Engineer: The target is a NUDIX domain-containing protein from Verrucomicrobiota.

Target sequence: MADYQIGVFAVTSKDKPKIVLVTSRTGDRWIFPKGQPEKDRSKQKVAKDEAWEEAGLSGTIKSSPNEFKVSYGTTKNLIIYYMKVDKIHDSYPESKERKRTIVSIEEAEELLEKDLRKVLKAMAKKYL

Starting minibinder: NVIRITLNYLRQIGARIEALLEFLEKARSSTTRSDEEIAETTRRYGKAFERKERKFLAELEAAQ

The predicted pose of the binder on its target:
Amino acid sequence: MADYQIGVFAVTSKDKPKIVLVTSRTGDRWIFPKGQPEKDRSKQKVAKDEAWEEAGLSGTIKSSPNEFKVSYGTTKNLIIYYMKVDKIHDSYPESKERKRTIVSIEEAEELLEKDLRKVLKAMAKKYL
Amino acid sequence: NVIRITLNYLRQIGARIEALLEFLEKARSSTTRSDEEIAETTRRYGKAFERKERKFLAELEAAQ
Repeated sequence: MADYQIGVFAVTSKDKPKIVLVTSRTGDRWIFPKGQPEKDRSKQKVAKDEAWEEAGLSGTIKSSPNEFKVSYGTTKNLIIYYMKVDKIHDSYPESKERKRTIVSIEEAEELLEKDLRKVLKAMAKKYL
Repeated sequence: NVIRITLNYLRQIGARIEALLEFLEKARSSTTRSDEEIAETTRRYGKAFERKERKFLAELEAAQ
């Protein structure tokens, strides 16, 4: 069983960058949209599928994979892609299961727990 | 284990079906969306349902 998940650093605009976060399924923390790997599906395809299903995003993957260690739940590693958001949909599969927020980098720092805040800062430095 | 996995799947797919129903109800009363746009959105939901079913069946098999 893989010890990693695949997610997106989904950014709406570089000029005044905002990113998209969602609540975990239990609802108690803000996270990047993410999901488990699939044997017959590329990591980029998984990232796009999770962005659509969890956060209602259509977008373009603009980076190679970036790997970070994380310490919550059973997930120990996060492989995360920079996604340029092309559209934010009002209707999407998990809209009844998760909250969504679109926030500045500074606001995201306040919402994310320590390990994900490190991911946020690294991704923002590299791609923004 | 099997019962919990199945109940969890049913609750999740049910919530996603409700999201699609809400979209279709809004689209039926809207004049701004084309039939092609509605069909594409519905197809994307269908692909998401297939992914969820595949994950459920794999989880069920692993629990046996």

Analyst: All structures and outcomes here are computed predictions, with nothing measured in a lab.

Engineer: What does R44M+A48K+K52Q do to the binder?

Analyst: It ranks far lower, with no reliable bound arrangement. In the parent's second helix, Arg44 touches target Trp52 and Ser58, Ala48 rests on target Glu53 and Pro93, and Lys52 lies near target Arg25. Lysine may crowd the alanine's spot, but the changes can't be separated.

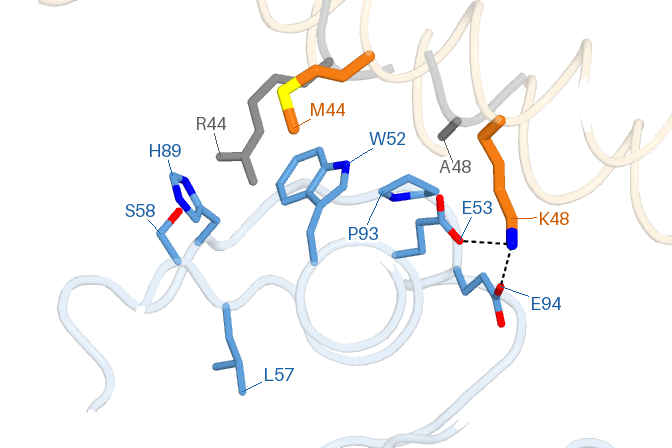
A48K and R44M near Trp52, Glu53 and Pro93, with old side chains gray, new ones orange and target residues blue. Dashes in these pictures mark polar contacts in a single prediction; only those that persist from model to model count as bonds in the text.

Engineer: And F23L+R44F+R51V?

Analyst: By the model it is much less likely to bind, and its placement is uncertain. The parent's Phe23 touches target Ser91, while its Arg51 forms salt bridges with target Glu38, Asp49, Glu50 and Glu53. Valine cannot pair with that acidic patch, a plausible but unisolated cause.

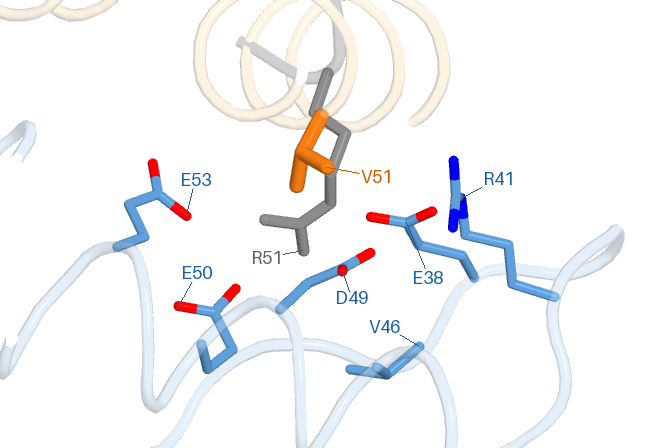
R51V near target Glu38, Asp49, Glu50 and Glu53.

Engineer: What about E22S, in the first helix?

Analyst: The ranking hardly moves. Serine gives up the salt bridge to target Lys96, so that pairing seems dispensable.

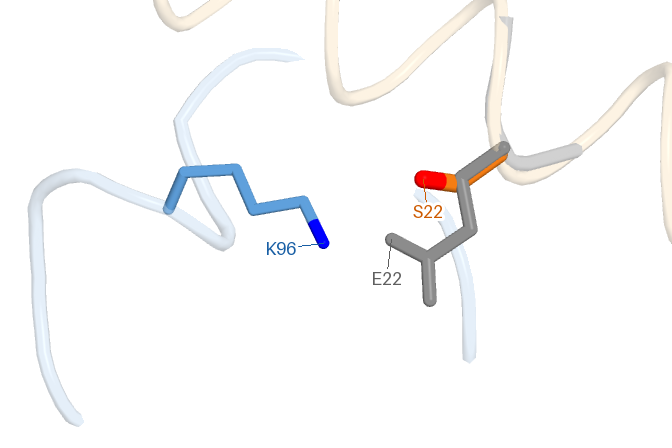
E22S beside target Lys96.

Engineer: How does A19T fare?

Analyst: It ties with the parent. Alanine only grazes the target, whereas threonine hydrogen-bonds to the backbone of target Tyr92 and leans on Lys96. The added contacts bring no predicted benefit.

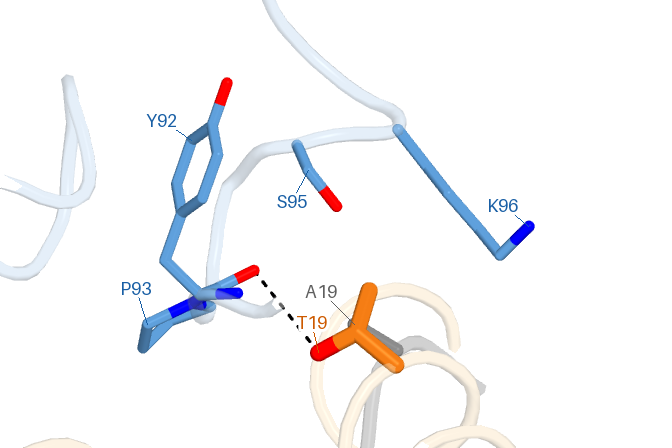
A19T near target Tyr92 and Lys96.

Engineer: What happens with F23M+A48S+K55Y?

Analyst: This variant ranks much lower. Met23 still touches target Ser91, and Ser48 adds a hydrogen bond to target Glu53. Tyr55 hydrogen-bonds to target Glu38 but loses the lysine's salt bridges to Glu38 and Glu50. The missing charge may matter, though any of these changes could contribute.

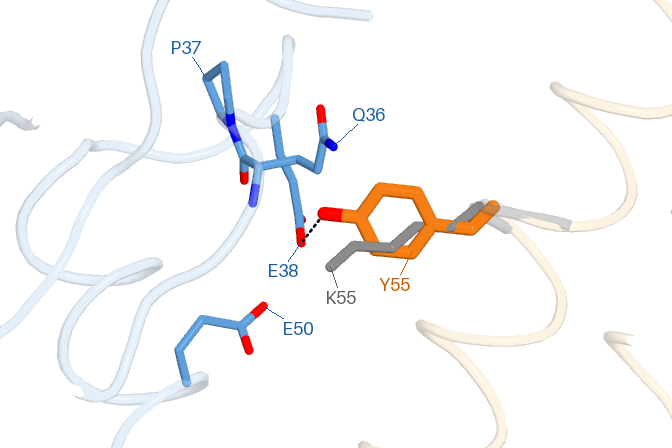
K55Y near target Glu38 and Glu50.

Engineer: And R44A?

Analyst: It ranks about the same. The hydrogen bond to target Ser58 goes, but alanine still touches target Trp52 and hydrogen-bonds to it through its own backbone. Arginine's charged tip appears unnecessary.

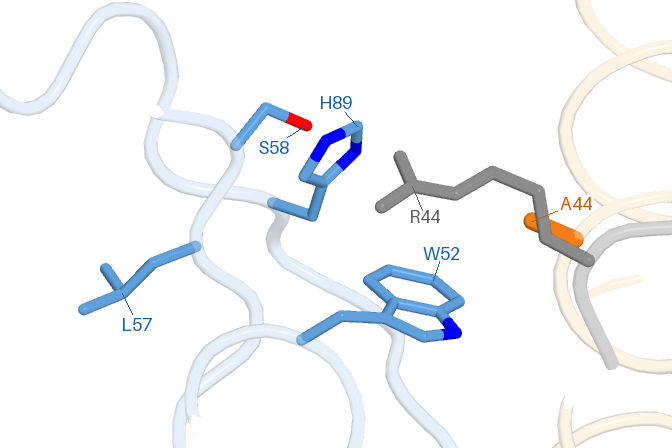
R44A near target Trp52 and Ser58.

Engineer: Where does E22W+F23S+K55H land?

Analyst: Far below the parent, without a dependable pose. The binder loses the aromatic ring against target Ser91 and the side chains paired with target Lys96, Glu38 and Glu50. Losing Glu22 alone is tolerated, so suspicion falls on the tryptophan's bulk or the other changes.

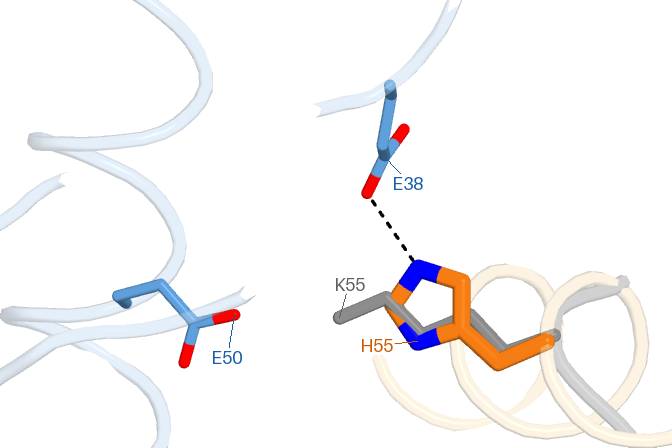
K55H near target Glu38 and Glu50.

Engineer: What does Y45L do?

Analyst: The model makes it less likely to bind. Tyr45 lies against target Trp52, Tyr92 and Pro93, hydrogen-bonding to Ser91 and the Tyr92 backbone. Leucine keeps the packing but not those bonds, and binder Arg16 loses its salt bridge to target Glu97. A branched side chain may fit here less well than a flat ring.

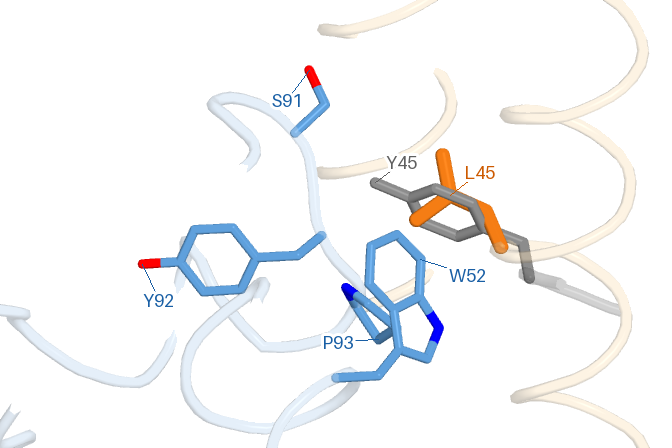
Y45L among target Trp52, Tyr92 and Pro93.

Engineer: And Q12Y?

Analyst: It ranks far lower, and the complex becomes uncertain. Gln12 only brushes target Arg25 and Glu97, so lost contacts explain little. Perhaps the ring is too bulky for this charged spot.

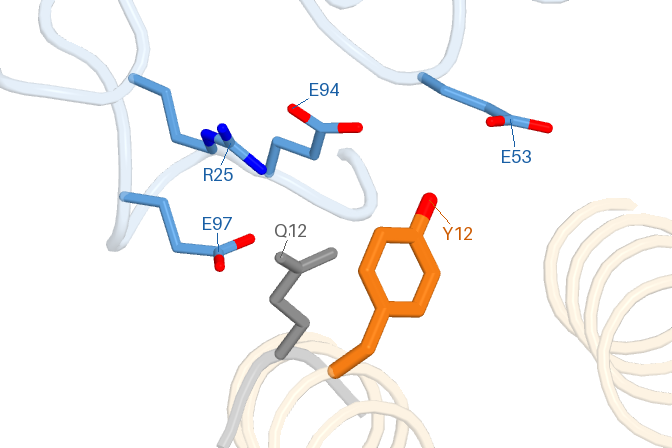
Q12Y near target Arg25 and Glu97.

Engineer: How about Y45S?

Analyst: That one ranks lower. Serine scarcely reaches target Trp52 and loses the tyrosine's other contacts, while binder Arg16 again lets go of target Glu97. A hydroxyl alone apparently cannot replace the ring.

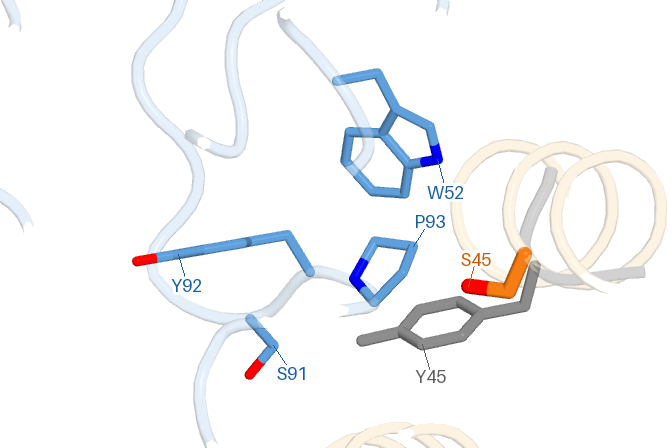
Y45S near target Trp52, Ser91 and Tyr92.

Engineer: What comes of R44Y?

Analyst: It is less likely to bind, by the model. Like alanine, tyrosine loses target Ser58 and keeps Trp52, with a backbone hydrogen bond. The contacts don't explain the difference, though a rigid ring may be harder to accommodate.

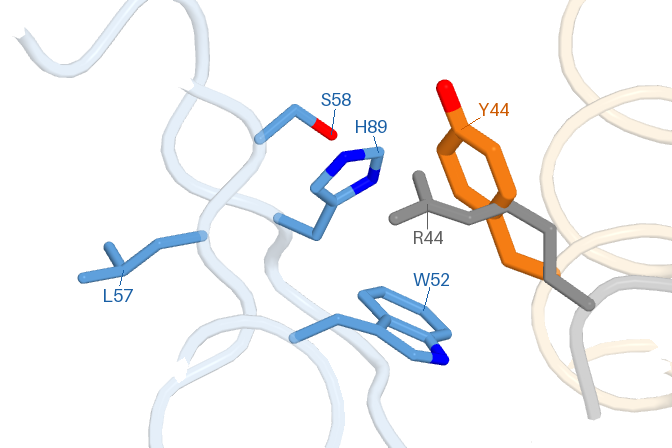
R44Y near target Trp52 and Ser58.

Engineer: And R44M alone?

Analyst: It ranks higher and becomes the parent. Methionine also trades the bond to target Ser58 for a backbone bond to Trp52, but additionally reaches His89. Binder Tyr45 now packs against target Ser91, although binder Arg16 loses target Glu97. A flexible, nonpolar chain seems to suit this surface. The first variant's drop therefore probably involves A48K or K52Q.

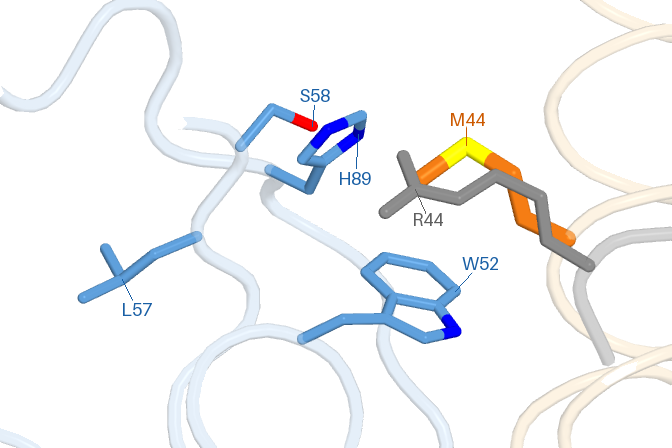
R44M near target Trp52 and His89.

Engineer: From that parent, what about A19L+Y45F+R51L?

Analyst: It ranks much lower, with no settled position on the target. Leu19 adds bulk near the target's loop around Pro93, Phe45 lacks the tyrosine's hydrogen-bonding hydroxyl, and Leu51 cannot pair with the acidic patch. This variant can't apportion the blame.

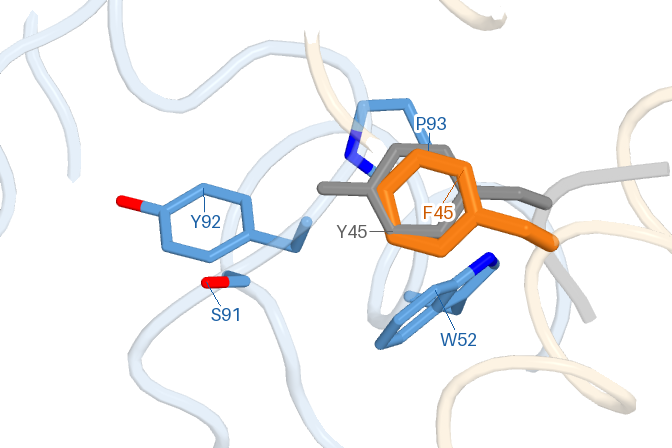
Y45F near target Trp52, Ser91 and Tyr92.

Engineer: And T42I+Y45F+A58R?

Analyst: This is more likely to bind, by the model, and is carried forward. Phe45 keeps the packing against target Trp52, Ser91, Tyr92 and Pro93 without the hydrogen bonds, and binder Ala19 settles onto Pro93. Binder positions 42 and 58 have no lasting target contact before or after. No single change earns the credit, but the hydroxyl looks expendable, which points to A19L or R51L in the previous variant.

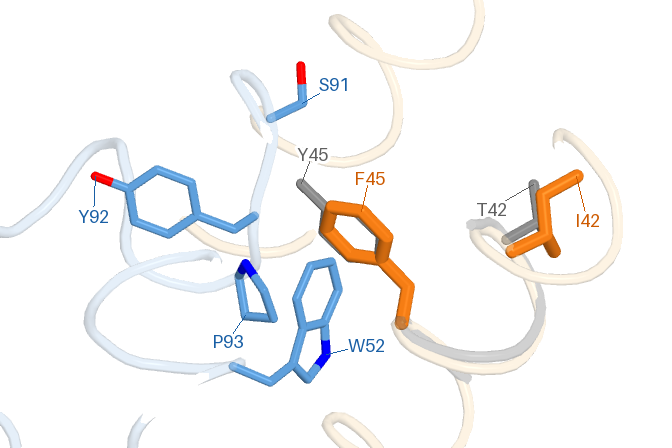
Y45F and T42I, shown with target Trp52, Ser91, Tyr92 and Pro93.

Engineer: What does R16A do?

Analyst: It ranks higher, making it the new parent. Arg16 pairs with target Glu53 and Glu94 but sits near the positive target Arg25. Alanine keeps the contact with target Pro93, and binder Lys52 takes over both salt bridges. Less crowding of positive charge may explain the gain, even though binder Ala19 loses Pro93 and binder Lys55 loses target Glu38.

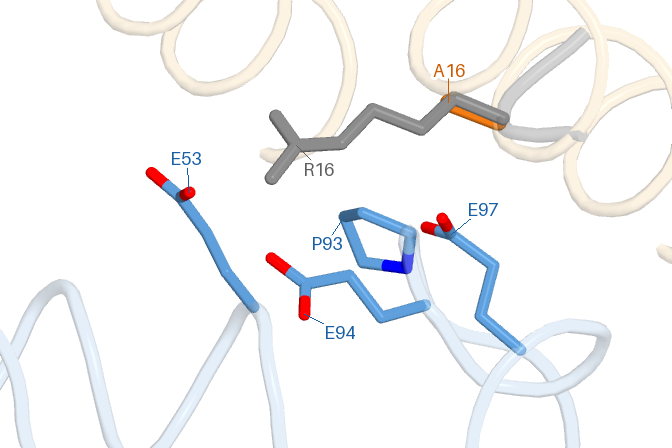
R16A near target Glu53, Pro93 and Glu94.

Engineer: How does Q12Y+E18R+E22R compare?

Analyst: It ranks far lower. The parent's Gln12 now hydrogen-bonds to target Arg25, and tyrosine abandons that to lie on Pro93 and Glu94. Arg18 has no stable contact, Arg22 puts like charge against target Lys96, and binder Lys55 loses target Glu50. Q12Y is harmful alone in an earlier parent, and repulsion may add to that here.

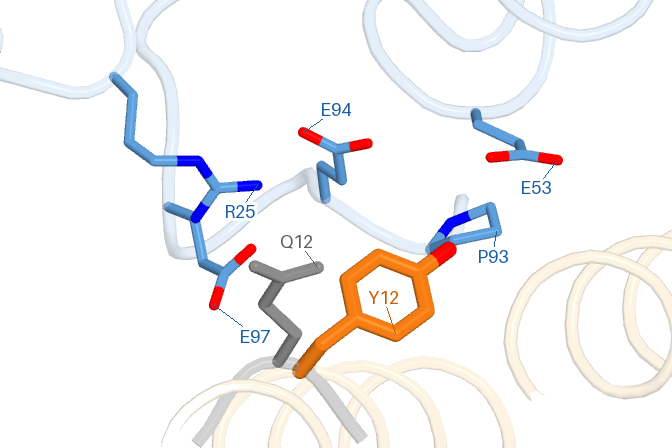
Q12Y near target Arg25, Pro93 and Glu94.

Engineer: And T41R?

Analyst: The ranking stays level. Threonine just skims target Trp52, while arginine packs on it and on His89, hydrogen-bonding to the latter. It also approaches the positive target Lys87, which may cancel the benefit.

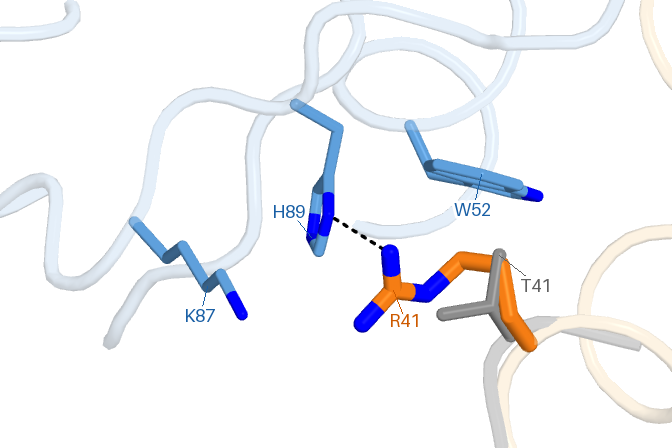
T41R near target Trp52, Lys87 and His89.

Engineer: What about S29R+R58A+E59A?

Analyst: It is about as likely to bind as the parent, by the model. Binder positions 29 and 59 stay clear of the target, and alanine gives up only Arg58's faint contact with target Glu38. That suggests Arg58 contributes little.

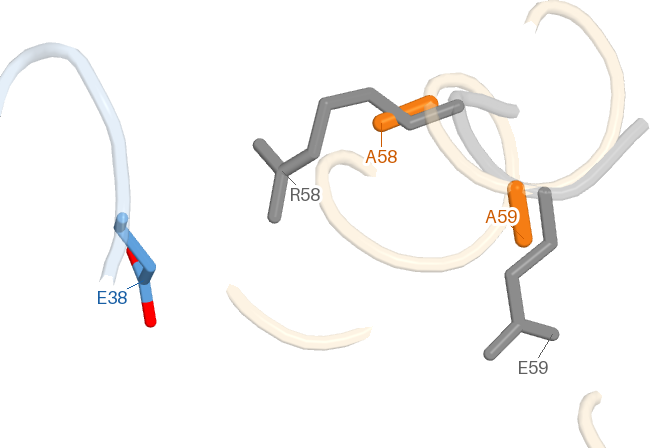
R58A and E59A, shown with target Glu38.

Engineer: Which design is best overall?

Analyst: The one carrying R16A+T42I+R44M+Y45F+A58R. It ranks far higher than the start, with a confidently predicted interface.

Its sequence: NVIRITLNYLRQIGAAIEALLEFLEKARSSTTRSDEEIAETIRMFGKAFERKERKFLRELEAAQ

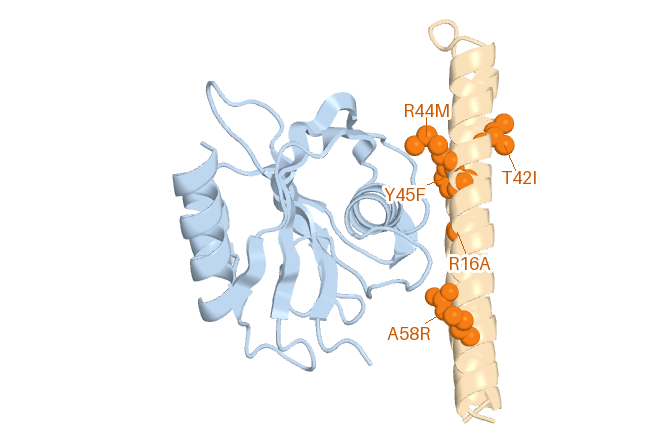
The final complex, with the target pale blue, the binder pale orange and side chains that differ from the start as orange spheres.

Engineer: So what does this target want from a binder?

Analyst: The predictions favor nonpolar packing on target Trp52 and the loop from Ser91 to Pro93. That means an aromatic ring at binder position 45, flexible methionine at 44, and small alanine at 16. Ala48 and Phe23 also sit there and seem worth keeping, though neither is changed alone.

They also favor positive side chains facing the target's acids: binder Arg51 at Glu38, Asp49, Glu50 and Glu53, supported by Lys52, Arg54 and Lys55. Every variant replacing Arg51 or Lys55 ranks far lower, but each carries other changes. Binder Gln12 offers a polar partner for target Arg25.

They disfavor tyrosine at binder positions 12 and 44, leucine or serine at 45, and probably extra positive charge near target Arg25 or Lys96. Added hydrogen bonds alone, as from binder Thr19 or Arg41, bring no predicted gain.